The target is a BolA family transcriptional regulator from an unclassified Leptospira.

Target sequence: MRTTRIKNLLTDNFSPSKMEIIDFTNEHRGHSGQDGSDETHIRLHIGGEVFEDLTLLESHRRIQDCLKAEFASGLHALEIHILK

Starting antibody Fv, with heavy (HC) and light (LC) chains each numbered sequentially: VH: EVQLVESGGGLVQPGRSLKLSCLASGSTFSSFPMKWIRQAPGKGLEWVASIGRSGKLIYYADTVKGRFTISRDNARNTLYLQMTSLRSEDTALYYCAAHRRSSSGKYFEFWGPGTVVTVSS VL: EIVLTQSPTTMAASPGEKVTLNCLASSSISFITWYQQKSGASPKLWIYGISNLASGVPNRFSGSGSGTSYSLAISSMEAEDVATYYCLHDVNILKFTFGAGTKLELK

Modelled complex:
Amino acid sequence: MRTTRIKNLLTDNFSPSKMEIIDFTNEHRGHSGQDGSDETHIRLHIGGEVFEDLTLLESHRRIQDCLKAEFASGLHALEIHILK
Amino acid sequence: EVQLVESGGGLVQPGRSLKLSCLASGSTFSSFPMKWIRQAPGKGLEWVASIGRSGKLIYYADTVKGRFTISRDNARNTLYLQMTSLRSEDTALYYCAAHRRSSSGKYFEFWGPGTVVTVSS
Amino acid sequence: EIVLTQSPTTMAASPGEKVTLNCLASSSISFITWYQQKSGASPKLWIYGISNLASGVPNRFSGSGSGTSYSLAISSMEAEDVATYYCLHDVNILKFTFGAGTKLELK
Repeated sequence: MRTTRIKNLLTDNFSPSKMEIIDFTNEHRGHSGQDGSDETHIRLHIGGEVFEDLTLLESHRRIQDCLKAEFASGLHALEIHILK
Repeated sequence: EVQLVESGGGLVQPGRSLKLSCLASGSTFSSFPMKWIRQAPGKGLEWVASIGRSGKLIYYADTVKGRFTISRDNARNTLYLQMTSLRSEDTALYYCAAHRRSSSGKYFEFWGPGTVVTVSS
Repeated sequence: EIVLTQSPTTMAASPGEKVTLNCLASSSISFITWYQQKSGASPKLWIYGISNLASGVPNRFSGSGSGTSYSLAISSMEAEDVATYYCLHDVNILKFTFGAGTKLELK
């Protein structure tokens, strides 16, 4: 499952103290660009000491870099919410 | 501004242990993530280990994982590297470094002069 | 894991020449850091966030790049620029990878 791979990647790279991964693909059923794949739209809530030392832009860019293989394999949208 | 001074290096036989220290002064030590970087004679820089401000986030290079332990004592302004099962390839000058981002977003790093570890039979 | 490949391994330049040092990442990254290390001295932070000069770095230095390809440039070589330059990538400000360095010499 994509959500399990994302959880493992983010844990390994950021050691988050808080994390929630939500598949919201069904909210976009019939959306333009949907190819019939599952887990194409992910909402991420993540926090921890690492993110306290980064700007919002830096946090988003590092998370996106970490998940680039998922974007290559069908992840269409990633909402990122950095928790305090 | 922070000043860093490493100590505890020396000549040891393979398989033995050493503990390095890095004493910080000049700024609040507890506000800095810290790292150990090493440089073998005539070679480039190699990251060894890092520790977050609280001492709870710890990362190691694969080459030292399981043999080295990074820790910090914020009350004594000191960073440590406990090295065990030392190998000849651990021979290097070991630097400690601190980094932070200012309130304006500028990035700063401070490095010590290093302490020499020689592992030789 | 990201591997950084610096080229050339060694370069020589005359005073006034333009210098370009390269750092190639094994896959796309968003941030690179550069260090200057003079012989017998500790490394110094030189460029961060791809293109931001660290405090005290002369304006003749610049950083650029995107994706997998990054460079440090000197618009006009000076004798004081003789050093080894390392690129570095970090994932989370705590896990780091260095390139092997480029030694810049005076011709």

All structures and binding effects here are computed rather than measured, so they may be mistaken.

What do HC K56S and HC Y59F do, given that K56 has no steady target contact and Y59 hydrogen-bonds to target S15? Predicted affinity rises, and this candidate becomes the current lead. F59 gives up the hydrogen bond to lie against target N13, F14 and S15, while S56 only grazes target E49. This patch may suit a plain aromatic ring better than one bearing a hydroxyl, though either edit could be responsible.

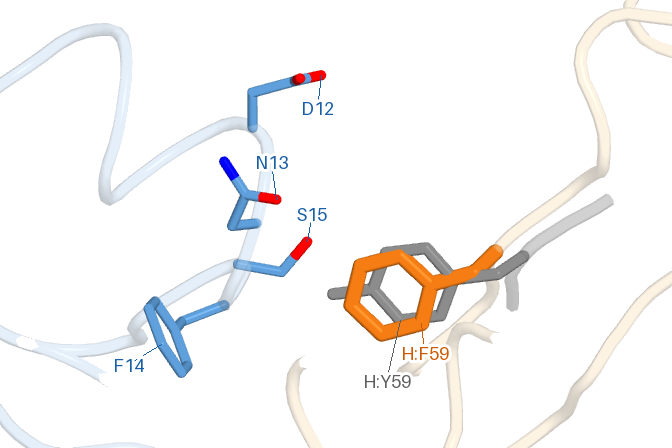
HC Y59F beside target D12, N13, F14 and S15, with the old side chain gray, the new one orange and target residues blue. Throughout, dashed lines are the polar contacts of just the one model drawn; the discussion ignores those that don't recur across predictions.

How about LC S28G, where the backbone hydrogen-bonds to target K68, together with LC D90F, where the aspartate forms a salt bridge and a backbone hydrogen bond with target R62? Computed binding goes down. Both backbone bonds survive, but F90 rests against the arginine without pairing with its charge, and LC V91 loses its own backbone bond to R62. The missing salt bridge is the likely cost.

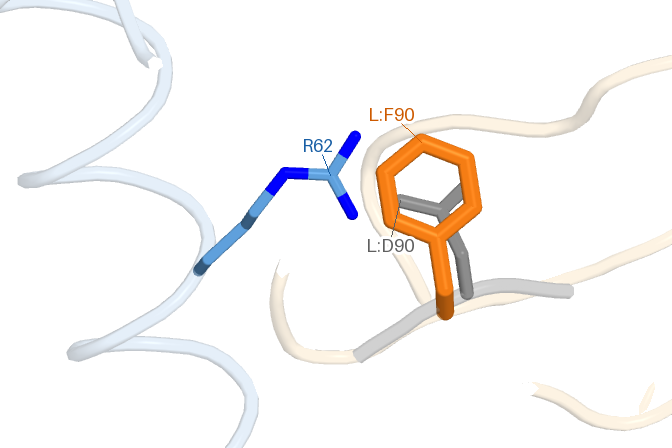
LC D90F beside target R62.

What if LC D90F comes with LC V91F, replacing a valine that touches target N13 and F14 and bonds to R62 through its backbone? The calculation disfavors this pair. The salt bridge is gone, and F91 only skims those target residues, suggesting that the larger ring fits less well than valine.

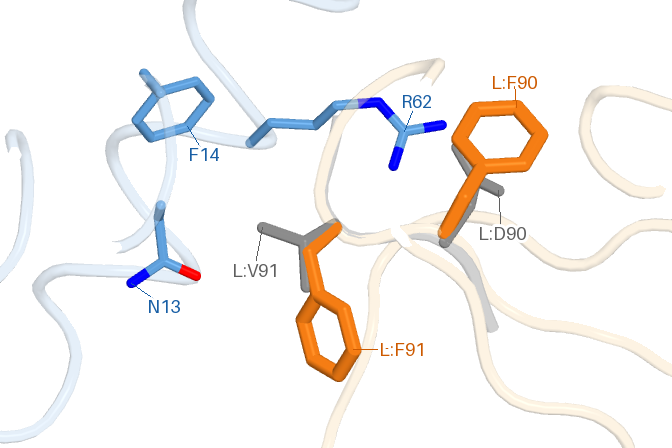
LC V91F and LC D90F with target N13, F14 and R62.

LC F31 lies across target E58, R61 and R62, so what happens when LC F31L is combined with LC D90S at the salt bridge? Predicted affinity falls sharply. The complex cannot be modelled with confidence, so there are no reliable new contacts to explain the result. Removing both a ring and a charge from around R62 is a plausible cause.

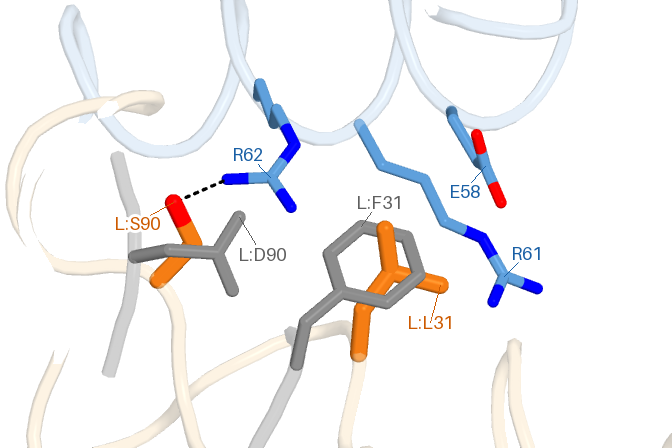
LC F31L and LC D90S with target E58, R61 and R62.

How does LC D90F fare alongside HC P33Y, at a proline that just brushes target D53? The combination is expected to reduce affinity. Y33 hydrogen-bonds to the backbone of target E49 and leans on D53, but LC I93 loses its D53 contact and the R62 salt bridge disappears. Whatever the tyrosine adds apparently fails to cover those losses.

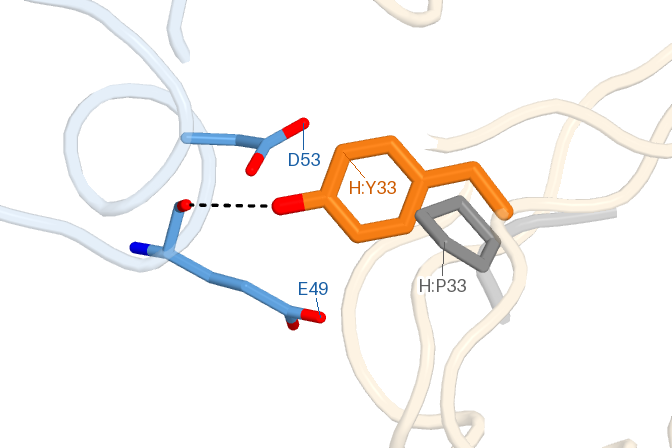
HC P33Y beside target E49 and D53.

What comes of pairing LC S28G, at the backbone contact with target K68, and LC I93P, replacing an isoleucine that touches target D53 and L54? Computed binding goes up, and both edits join the current lead. G28 keeps its backbone bond and P93 stays against L54. Elsewhere, HC R53 gains a salt bridge to target E49, and HC R101 a hydrogen bond to the backbone of target D53. Proline may shape its loop so that these arginines settle better, although its effect is not isolated.

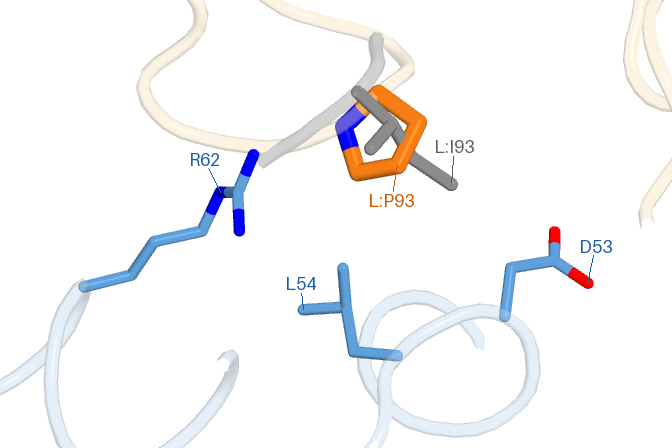
LC I93P with target D53, L54 and R62.

On this new background, what do HC P33Y and LC D90F do, with P33 still grazing target D53 and D90 still paired with target R62? Predicted affinity falls again. Y33 reaches target E49 and D53, and F90 sits against R62, but the charge pairing there is lost, as is the one between HC R53 and target D53. The added aromatic contacts seem a poor trade for salt bridges.

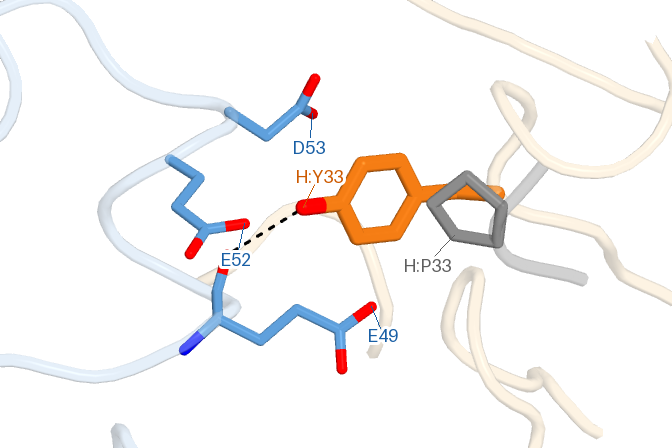
HC P33Y with target E49, E52 and D53.

What about HC F59Y, returning the hydroxyl to the ring beside target N13, F14 and S15, plus HC Y107L at a position with no steady target contact? This candidate is disfavored by the calculation. Y59 trades its broad contact for a hydrogen bond to S15, and L107 makes no lasting contact either. Together with the first candidate, this points toward phenylalanine at HC 59, though both comparisons include a second edit.

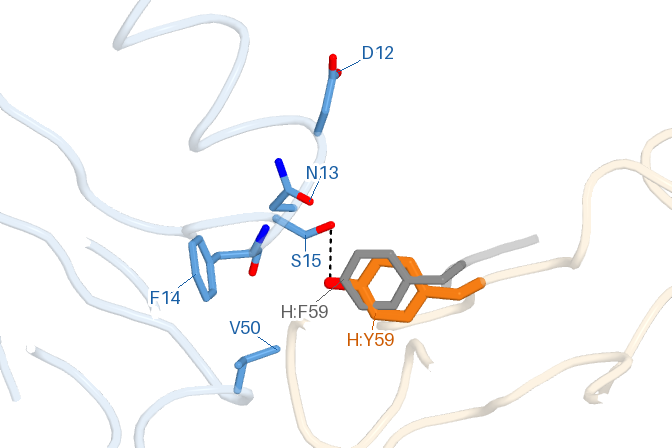
HC F59Y with target D12, N13, F14, S15 and V50.

What follows from HC L57V, shortening a leucine that rests on target E49 and V50, and LC G28S, restoring serine at the backbone bond to target K68? The pair is expected to enhance affinity, and the current lead takes on both edits. V57 only lightly touches target S15, E49 and V50, S28 keeps the same bond, and LC V91 loses its backbone bond to target R62. These contacts do not explain the gain.

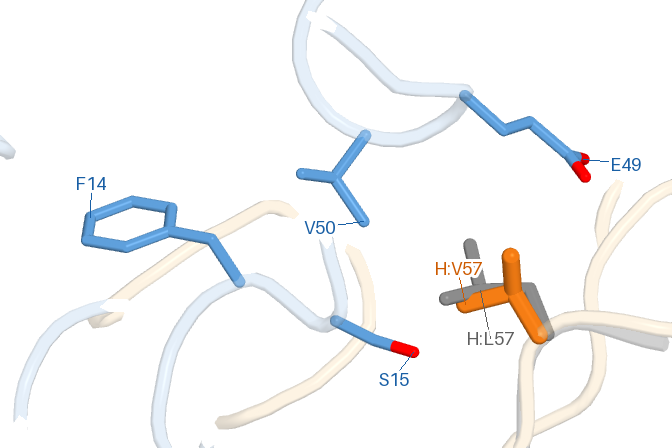
HC L57V with target F14, S15, E49 and V50.

HC R101 forms a salt bridge with target E58 and bonds to the backbone of target D53, while LC L94 grazes target V50. What do the conservative edits HC R101K and LC L94I change? Computed binding goes down steeply. I94 sits more snugly against V50, though HC F59 loses contact there. K101 keeps the salt bridge but not the backbone bond, so arginine's branched, hydrogen-bonding tip may matter beyond its charge.

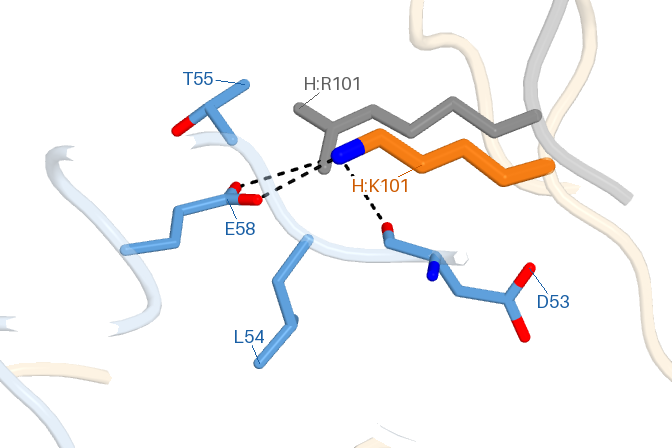
HC R101K with target D53, L54, T55 and E58.

What happens with LC D90T, at the salt bridge to target R62, and LC N92F, replacing an asparagine that bonds to the backbone of target N13 and touches F14 and V50? The calculation strongly disfavors them. T90 holds R62 only through a backbone bond, and F92 simply rests against N13. HC R53 also loses its salt bridge to target E49. Each edit removes a specific polar interaction, and either could account for much of the drop.

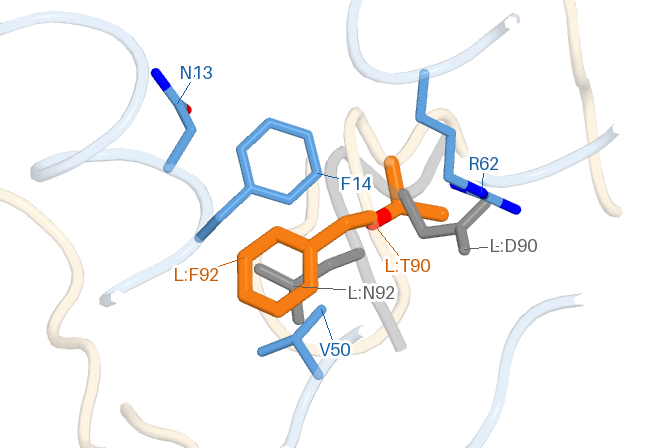
LC N92F and LC D90T with target N13, F14, V50 and R62.

How do HC R53H and LC F31E play out, when R53 forms salt bridges with target E49, E52 and D53, and F31 covers target E58, R61 and R62? Predicted affinity is about unchanged, and the current lead stays. H53 touches E49 and hydrogen-bonds to E52 without the salt bridges, while E31 forms new ones with R61 and R62. HC S54 also gains hydrogen bonds to E49. Gains at the basic patch may offset losses at the acidic one.

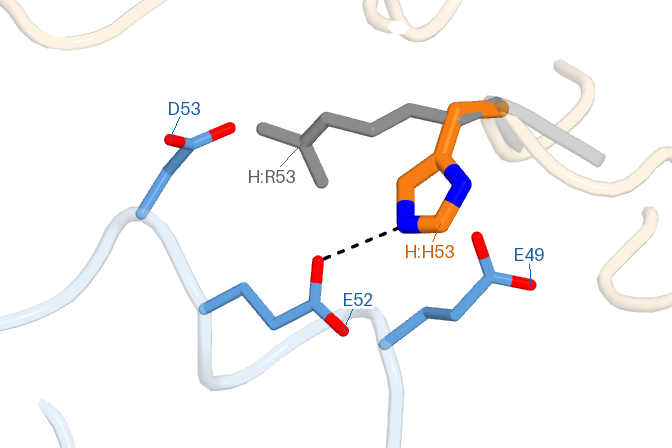
HC R53H with target E49, E52 and D53.

What about HC G52V, at a glycine that scarcely reaches target E49, with LC D90N, which neutralizes the partner of target R62? These edits are expected to reduce affinity greatly. V52 contacts E49, but HC R53 loses its salt bridge there, and N90 hydrogen-bonds to R62 without a charge to offer. Aspartate's shape alone may be insufficient, and the valine may also crowd the neighboring arginine.

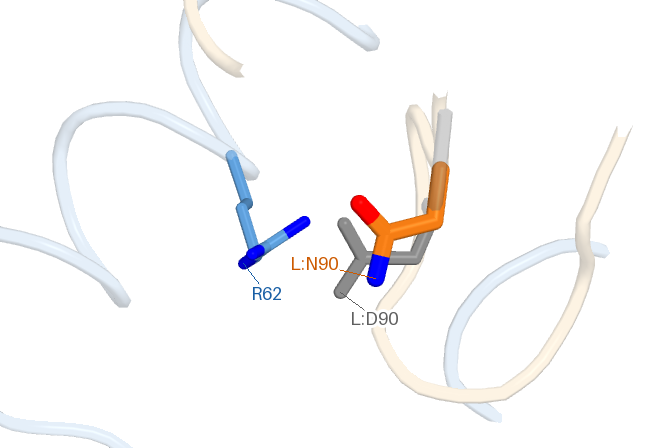
LC D90N beside target R62.

What if HC R101T and LC D90T put threonine in place of the salt-bridge partners of target E58 and R62, respectively? Predicted affinity falls a long way. T101 has no stable contact with the target, and T90 makes only hydrogen bonds to R62. Threonine is probably too short at the first site, and it supplies a charge at neither.

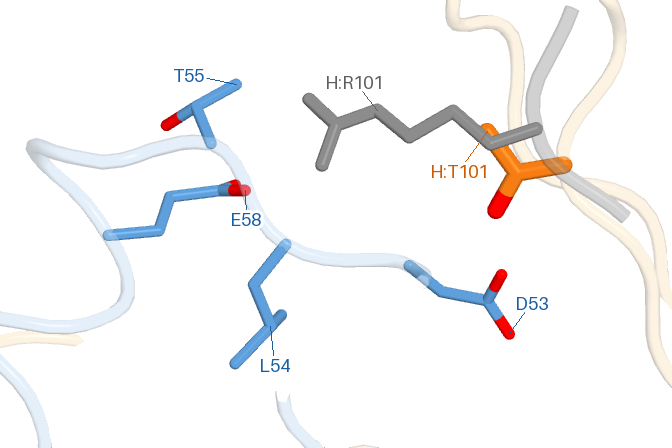
HC R101T with target D53, L54, T55 and E58.

HC S54 lightly touches target E49 and LC P93 sits against target L54, so what do HC S54D and LC P93L bring? Computed binding goes down. L93 reaches target D53 as well as L54, but D54 places a negative charge close to E49. Repulsion is a likely cause, and losing proline's rigidity may contribute.

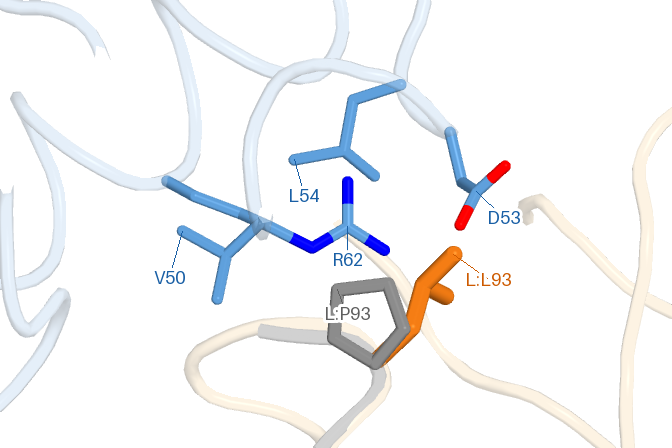
LC P93L with target V50, D53, L54 and R62.

What is the effect of HC R53Y, replacing the arginine paired with target E49, E52 and D53, along with LC L94V at a glancing contact with target V50? This candidate is heavily disfavored by the calculation. Y53 lies against E49 and E52 and hydrogen-bonds to the latter, while V94 still only brushes V50. The lost salt bridges probably dominate, and unlike the histidine candidate, this one gains none elsewhere.

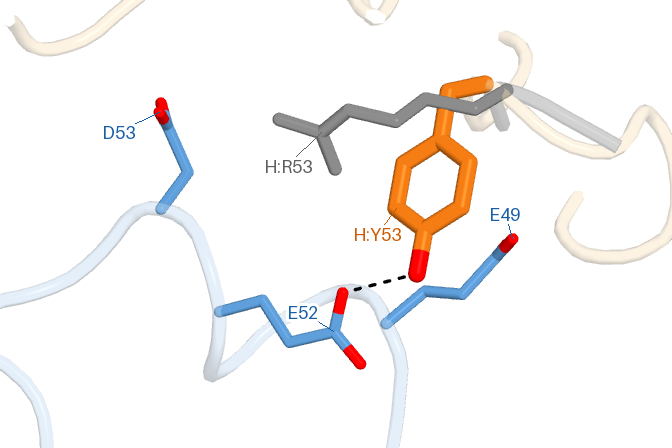
HC R53Y with target E49, E52 and D53.

The best design overall is the ninth candidate, with a confidently modelled interface and predicted affinity far above the start. It carries HC K56S, HC L57V, HC Y59F and LC I93P, with LC 28 back at its original serine.

Final sequence: VH: EVQLVESGGGLVQPGRSLKLSCLASGSTFSSFPMKWIRQAPGKGLEWVASIGRSGSVIFYADTVKGRFTISRDNARNTLYLQMTSLRSEDTALYYCAAHRRSSSGKYFEFWGPGTVVTVSS VL: EIVLTQSPTTMAASPGEKVTLNCLASSSISFITWYQQKSGASPKLWIYGISNLASGVPNRFSGSGSGTSYSLAISSMEAEDVATYYCLHDVNPLKFTFGAGTKLELK

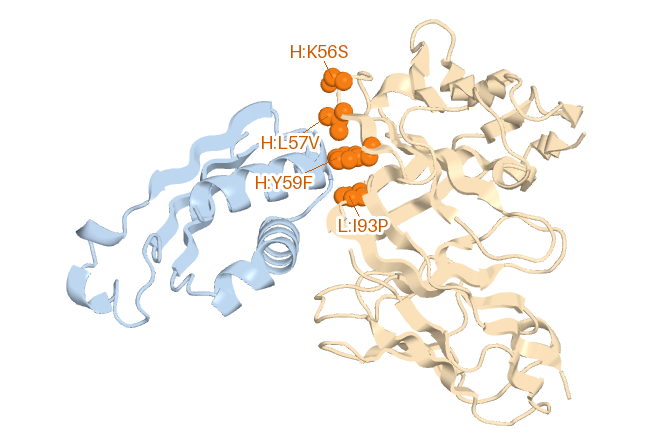
The whole final complex, with the target pale blue, the binder pale orange and side chains that differ from the start as orange spheres.

The predictions favor a binder that matches both the acidic and the basic side of this site. On the acidic side, they favor arginine at HC 53, facing target E49, E52 and D53, and at HC 101, reaching target E58 and the D53 backbone. On the basic side, they favor aspartate at LC 90 against target R62. Every candidate that replaces it has lower predicted affinity, although each carries another edit too. LC F31 covers target E58, R61 and R62, with glutamate a possible alternative that is never tested alone. Nearby, LC S27, S28 and S30 supply hydrogen bonds to target D65 or K68.

Around these charges, the predictions favor phenylalanine at HC 59 against target N13, F14, S15 and V50, accompanied by a compact valine at LC 91 and a hydrogen-bonding asparagine at LC 92. Proline at LC 93, beside target L54, and smaller side chains at HC 56 and 57 also belong to favored combinations. The calculations argue against trading salt bridges for aromatic bulk or neutral hydrogen bonds, putting large rings at LC 91 or 92, placing an acid beside target E49, and assuming that lysine can stand in for arginine at HC 101.